# Designing a minibinder against Veg protein

The target is Veg protein from Lachnospiraceae.

Target sequence: MGKVDVKAVRNAVYRAIGSRVVVKANRGRHRFDVNEGVIKEVYPHLFMIQLNDSEDDTAKTVSYTYTDILTKDVQLQLCVE

Starting binder sequence: SSPIEKLEKFAGQMITRLAHKVKGIKDKKEERKVVKERLKEHKLFAKEFIEHHKEKNKDSPKAIAQLEQYEKKLEKQTVDDLAKLVKAKQKQ

Co-folded model of the target and the binder:
Amino acid sequence: MGKVDVKAVRNAVYRAIGSRVVVKANRGRHRFDVNEGVIKEVYPHLFMIQLNDSEDDTAKTVSYTYTDILTKDVQLQLCVE
Amino acid sequence: SSPIEKLEKFAGQMITRLAHKVKGIKDKKEERKVVKERLKEHKLFAKEFIEHHKEKNKDSPKAIAQLEQYEKKLEKQTVDDLAKLVKAKQKQ
């Protein structure tokens, strides 16, 4: 267990508002959904990513807690462009 | 989408993730603890989200009333209520 806390993770996400990210979300039993999206809204306990979905003409929005990042139930990586 | 639609979507995502997360937990006390902590976290988020959108929509009494009605409903939601929804989701 590291010394990284919710505040540090939240600050990093706040600084990345509007950034495009790869979202790797744990579905259980070592299965992961990998999607790309944009960090849209950030709140003290939760943040939202707007995903692109090739089967849908509207963008999907998903939410995660900062605890989800700490437990690695979701992993975000900034897209370089 | 409206703030209420977003709140309902986030609640559904919570239920789905809880269904996956607690599936392997055999200890009923531990399962209840996981559900309880996630509900507490969701209520804190929802309170902040609702306050933000009430300010944003302060010139619309209808929007404010809908947000306050949802907040009241959420405040009454118990761990047992959420646990039932999680079990129902696991059966899908």
């Amino acid at each position: 267990m590291g010394k990284v806390d919710v505040k540090a993770v939240r600050n990093a996400v706040y600084r990345a508002i509007g950034s495009r990210v790869v979202v790797k979300a744990n579905r259980g039993r070592h299965r992961f959904d990998v999607n790309e999206g944009v960090i849209k809204e950030v709140y003290p306990h939760l943040f939202m990513i707007q995903l692109n979905d090739s089967e849908d003409d509207t963008a999907k929005t998903v939410s995660y807690t900062y605890t989800d990042i700490l437990t690695k139930d979701v992993q975000l990586q900034l897209c370089v462009e | 989408s409206s703030p209420i639609e977003k709140l309902e979507k986030f609640a559904g995502q919570m239920i789905t993730r809880l269904a996956h997360k607690v599936k392997g937990i055999k200890d009923k006390k531990e399962e209840r603890k996981v559900v309880k902590e996630r509900l507490k976290e969701h209520k804190l988020f929802a309170k902040e989200f609702i306050e933000h959108h009430k300010e944003k929509n302060k010139d619309s009494p209808k929007a404010i009333a809908q947000l306050e009605q949802y907040e009241k409903k959420l405040e009454k939601q118990t761990v047992d209520d959420l646990a039932k929804l999680v079990k129902a989701k696991q059966k899908q």

Every complex described here is a computed model, and every binding outcome is a prediction drawn from it rather than a measurement.

## Along the binder's first helix

Q: What does K9S, in helix 1, do to the starting design?

A: The modelled interface improves, and the swap is kept. Binder Lys9 only grazes target Lys60 and Thr61, and serine makes no lasting contact. Removing a positive charge near Lys60 may be what helps.

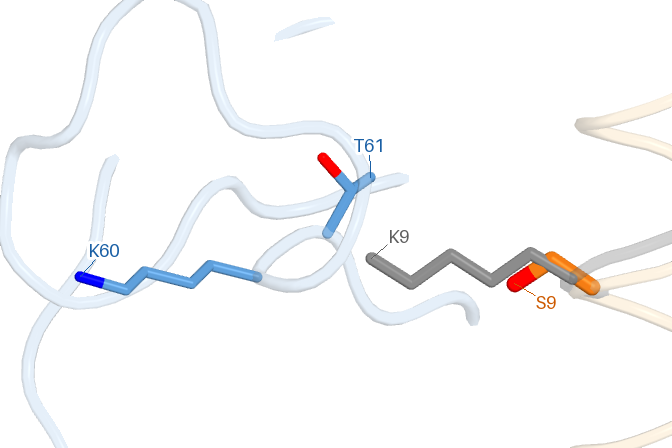
K9S beside target Lys60 and Thr61, with the old side chain in gray, the new one in orange and target residues in blue. Only one of the repeated predictions is pictured each time, with dashes for its possible hydrogen bonds; the discussion ignores those that don't recur across predictions.

Q: How do S9L, R17Q and H20N fare together on the same helix?

A: Predicted affinity is higher, so all three carry forward. Leu9 now rests against target Thr61, and Asn20 meets target Arg27 more fully than histidine does. Gln17 preserves arginine's hydrogen bond to the backbone of target Ser63 and its packing against Tyr64. Elsewhere, binder Phe10 gains contact with target Leu46 and binder Lys21 with target Asp73, although binder Lys23 comes near the similarly charged target Arg31. No single swap can take the credit.

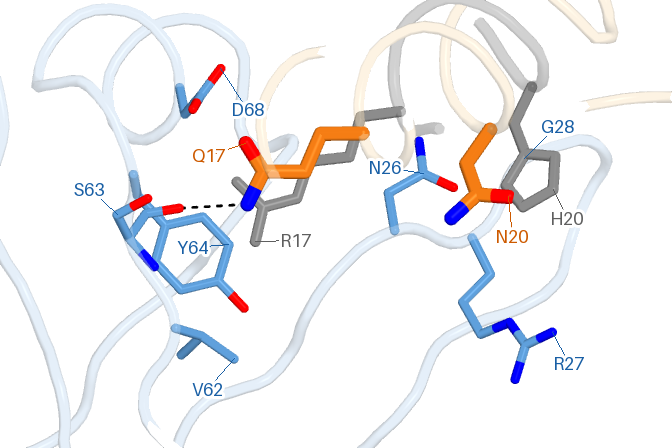
R17Q and H20N, with target residues including Arg27, Ser63 and Tyr64.

Q: What happens with A11L, also in helix 1?

A: Predicted binding is greatly reduced, and Ala11 stays. The alanine has no stable contact with the target, yet with leucine the binder cannot be placed reliably. The contacts do not explain this; perhaps the larger side chain disturbs the packing of the binder's own helices.

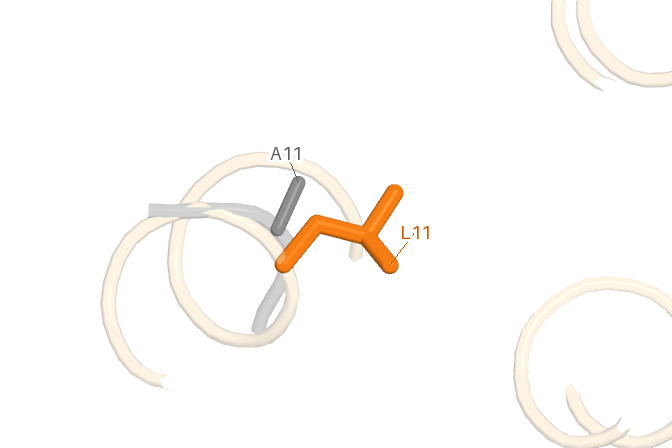
A11L, with no target residue near enough to draw.

## Around the target's stretch from Glu41 to Met48

Q: What is the effect of F45H in helix 2?

A: The variant underperforms in silico and is set aside. Binder Phe45 lies against target Tyr43 and Leu46, whereas histidine meets target His45 and Thr65. Helix 1 gains some contacts, including hydrogen bonds to target Asp68 and Arg27. However, its Phe10 loses target Met48 and Ser63, and its Gln13 loses a bond to the backbone of target Thr61. A polar ring may sit poorly beside this hydrophobic patch and unsettle its neighbors.

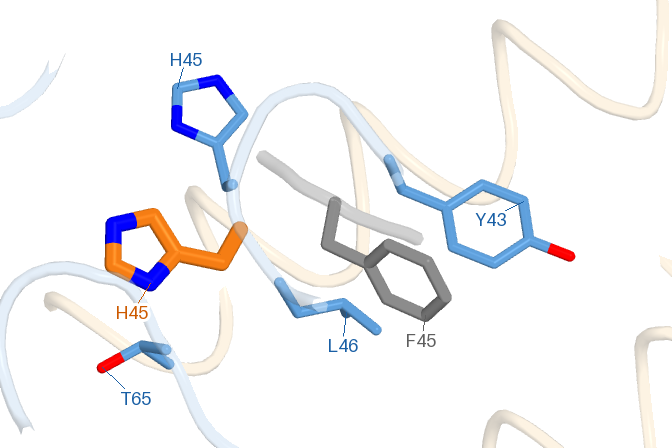
F45H among target Tyr43, His45, Leu46 and Thr65.

Q: What about K6M in helix 1 together with K73R in helix 3?

A: The pair is expected to enhance affinity and joins the best design so far. Binder Lys6 forms a salt bridge with target Glu41, while methionine merely brushes target Met48. Binder Leu9 also loses its contact with target Thr61, and position 73 engages the target with neither side chain. These contacts do not account for the gain, and neither swap is tested alone.

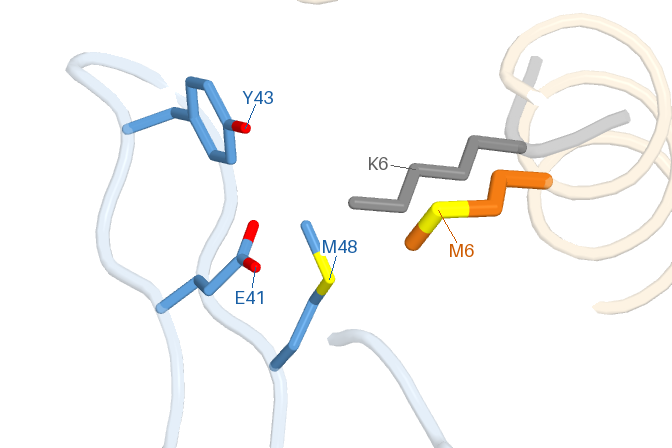
K6M near target Glu41, Tyr43 and Met48.

Q: How does the design respond to E41L in its own helix 2?

A: The modelled interface deteriorates, so the glutamate remains. Binder Glu41 sits against target Thr65 and hydrogen-bonds to Thr67. Leucine touches target Thr65 and His45, but its side chain cannot form a hydrogen bond. The added packing probably does not make up for that loss.

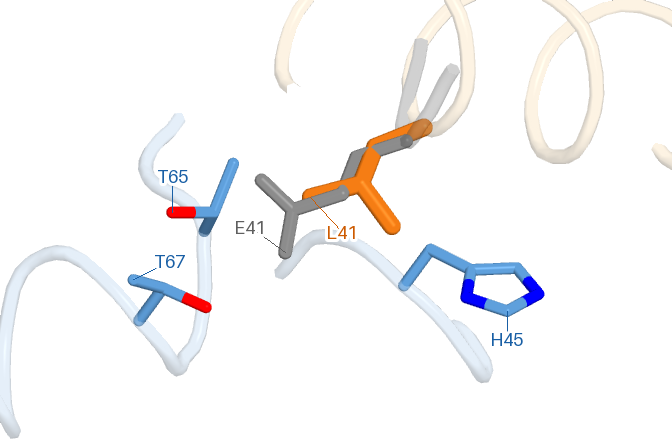
E41L with target His45, Thr65 and Thr67.

Q: Farther along helix 2, what does F49M do?

A: Predicted binding is essentially unchanged, and the swap is not adopted. Binder Phe49 contacts target Tyr43, and the flexible methionine also reaches Leu46 and Met48. The binder shifts, gaining packing through its Met6, Leu9 and Gln13. Meanwhile its Phe10 loses target Met48 and Ser63, and Gln13 loses the bond to target Thr61. The gains and losses appear to cancel.

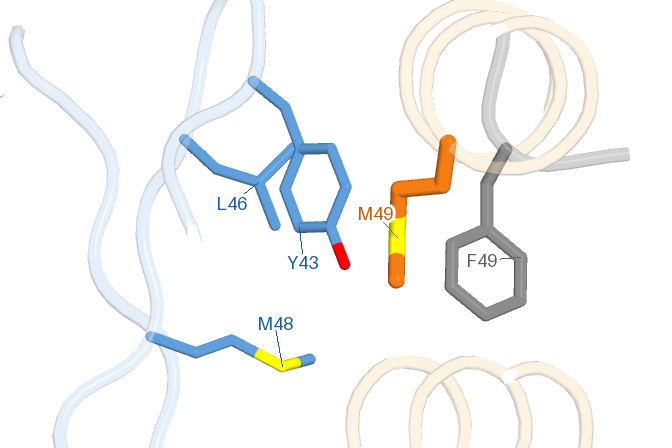
F49M with target Tyr43, Leu46 and Met48.

Q: And what does F49Y do at that position?

A: This variant outperforms the best design so far in silico and replaces it. Both rings lie against target Tyr43. The added hydroxyl may suit a partly exposed site, but no new hydrogen bond appears, so the contacts leave the reason open.

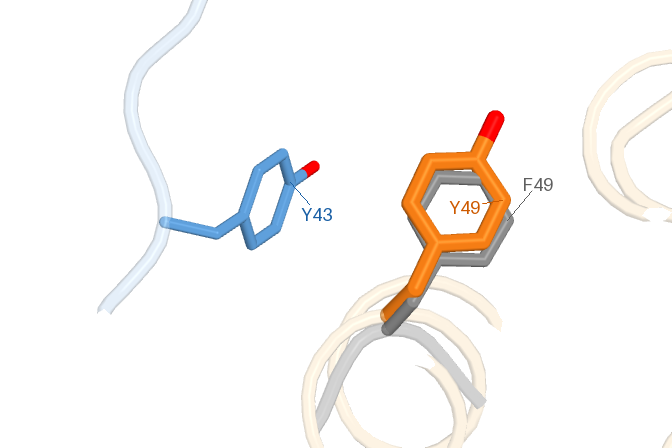
F49Y next to target Tyr43.

Q: What follows from combining S2P, in the binder's opening loop, with F45G in helix 2?

A: Predicted binding is improved, and both swaps are kept. Position 2 has no lasting target contact either way. Glycine gives up the phenylalanine's packing against target Tyr43, Leu46 and Met48, and only skims His45 and Leu46. In exchange, binder Glu48 gains contact with target Tyr43 and a hydrogen bond to the backbone of His45, while binder Gln17 settles against target Tyr64.

Removing the ring may let neighbors approach more closely, which the bulky histidine would not allow. Proline could also contribute, since the swaps come together.

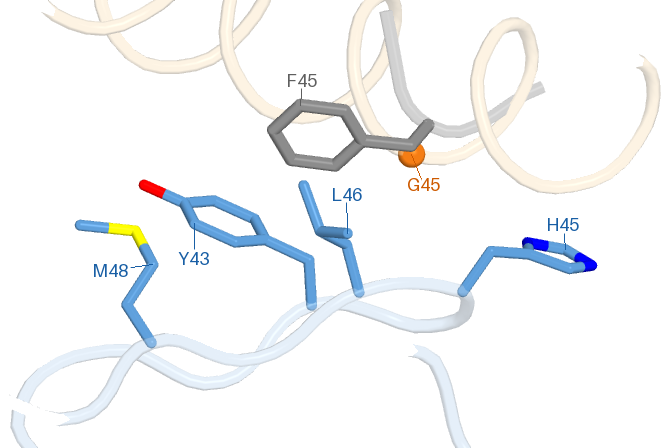
F45G with target Tyr43, His45, Leu46 and Met48.

## The first helix's contact face and its surroundings

Q: Back in helix 1, what does I15V change?

A: Predicted affinity stays about level, and Ile15 is retained. Neither side chain holds a contact with the target, so trimming one carbon here plausibly matters little.

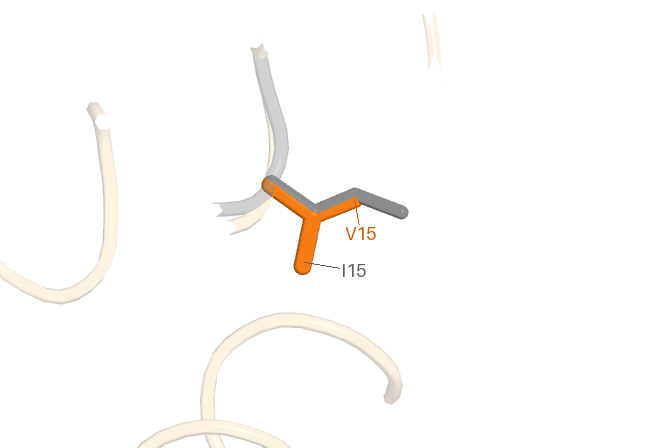
I15V, with no target residue within drawing range.

Q: How does F10M in helix 1 compare with the best design so far?

A: It performs about equally in silico and is not carried forward. Binder Phe10 touches target Leu46, Met48 and Ser63, and methionine keeps the contacts with Leu46 and Met48. Hydrophobic bulk seems sufficient here, even without a ring.

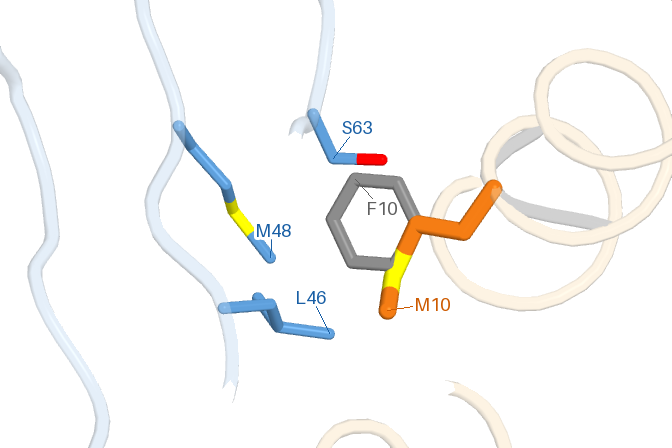
F10M facing target Leu46, Met48 and Ser63.

Q: What comes of E8H in helix 1 plus K76A in helix 3?

A: The modelled interface is much the same, and neither swap is taken up. Neither position makes a persistent target contact before or after, which may be why losing these charges has little effect.

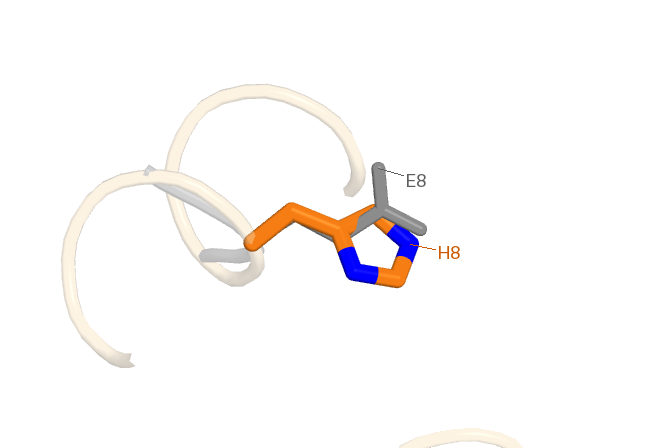
E8H, with no target residue close enough to show.

Q: What if F10M is paired with K76A?

A: Little change in affinity is expected, and the best design so far stands. Met10 now contacts only target Met48, giving up phenylalanine's contacts with Leu46 and Ser63, while binder position 76 still has no target partner. This again suggests some latitude at position 10.

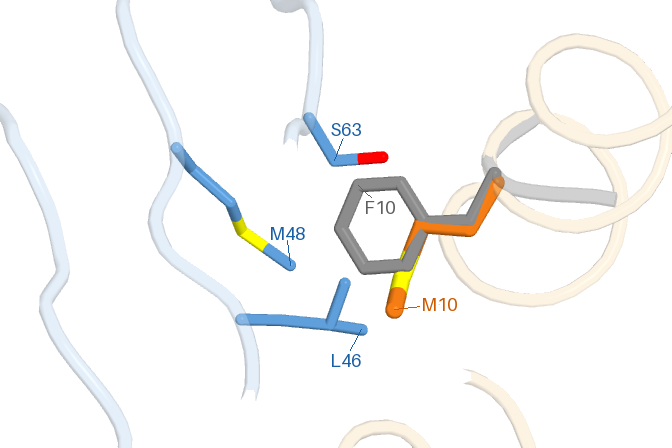
F10M in the paired variant, with target Leu46, Met48 and Ser63.

## Charged positions across the interface

Q: What is the result of K23G in helix 1?

A: Predicted binding holds roughly steady, and Lys23 stays. The lysine hydrogen-bonds to the backbone of target Arg27 but lies near the positive target Arg31. Glycine removes both the bond and the likely repulsion, and these may offset each other.

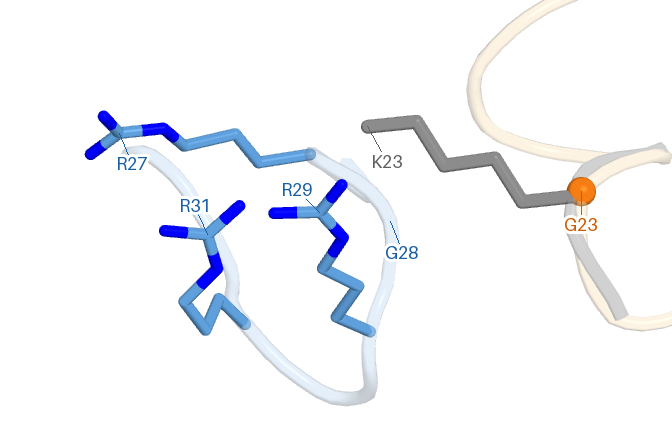
K23G beside target Arg27, Gly28, Arg29 and Arg31.

Q: How does E48K in helix 2 fare?

A: Predicted affinity is far lower, and the swap is discarded. Binder Glu48 nestles against target Tyr43, Pro44 and His45, hydrogen-bonding to both the backbone and the side chain of His45. With lysine, no dependable bound arrangement emerges. Replacing a negative hydrogen-bond acceptor with a longer, positive donor probably dismantles this anchor.

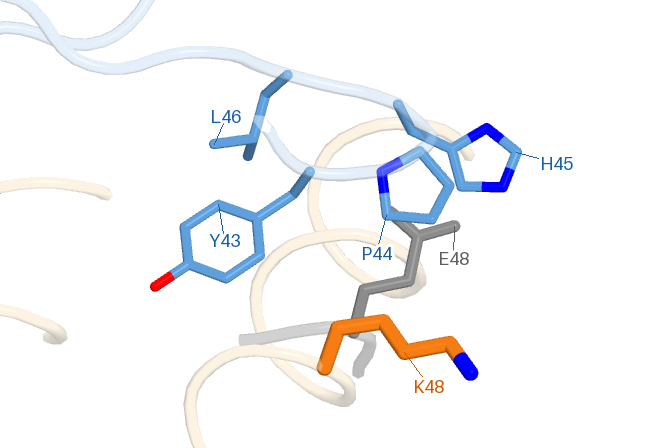
E48K with target Tyr43, Pro44, His45 and Leu46.

Q: What does E5K do near the start of helix 1?

A: Predicted binding is about the same, so Glu5 remains. The glutamate has no regular target contact, and lysine only just reaches target Thr58. A charge reversal seems tolerable here because it breaks no interaction with the target.

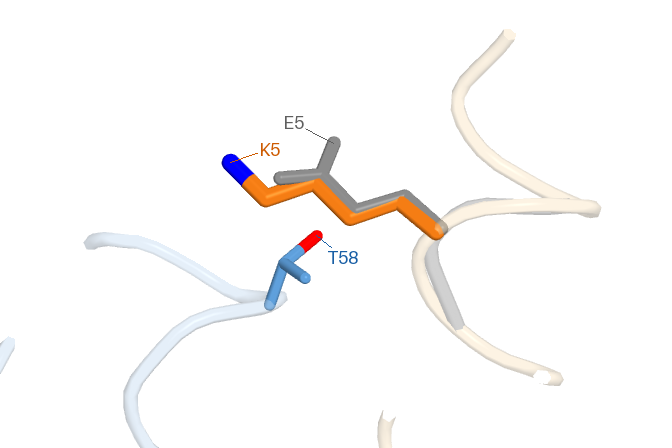
E5K near target Thr58.

## The interface as a whole

The best design overall carries S2P, K6M, K9L (by way of serine), R17Q, H20N, F45G, F49Y and K73R. It far outperforms the starting design in silico, and its interface is modelled with confidence.

Final binder sequence: SPPIEMLELFAGQMITQLANKVKGIKDKKEERKVVKERLKEHKLGAKEYIEHHKEKNKDSPKAIAQLEQYEKRLEKQTVDDLAKLVKAKQKQ

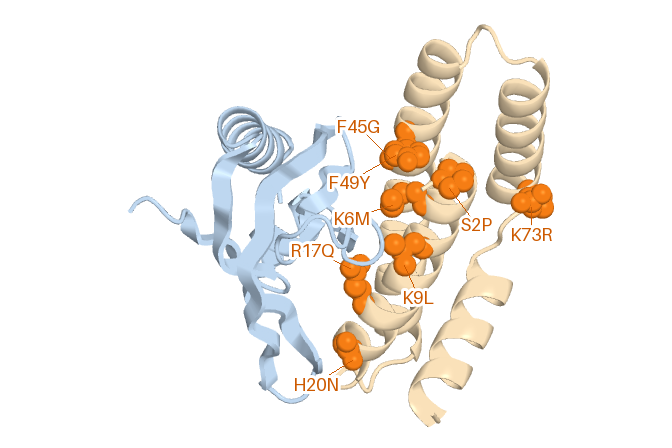
The final complex, with the target in pale blue, the binder in pale orange and side chains that differ from the start as orange spheres.

On binder helix 1, the predictions favor hydrophobic side chains followed by polar ones. Met6 and Leu9 rest on target Thr61 in the final model, and Phe10 covers target Leu46 and Met48, with methionine an acceptable substitute. Binder Gln13 and Gln17 hydrogen-bond to the target's strand backbone, both at Ser63 and Gln13 also at Thr61. Farther along, binder Asn20 meets target Arg27, and binder Lys21 forms a salt bridge with target Asp73.

On helix 2, they favor glutamate at position 48, bonded to target His45, and at position 41, bonded to target Thr67. Binder Arg38 and Leu44 add packing against target Thr65 and His45, respectively. Binder Tyr49 and His52 place rings against target Tyr43, with tyrosine preferred to phenylalanine or methionine at 49. Glycine suits position 45, at least alongside Pro2.

In the binder, the predictions argue most strongly against lysine at 48 and leucine at 11, even though Ala11 makes no lasting target contact. They also disfavor leucine at 41 and histidine at 45.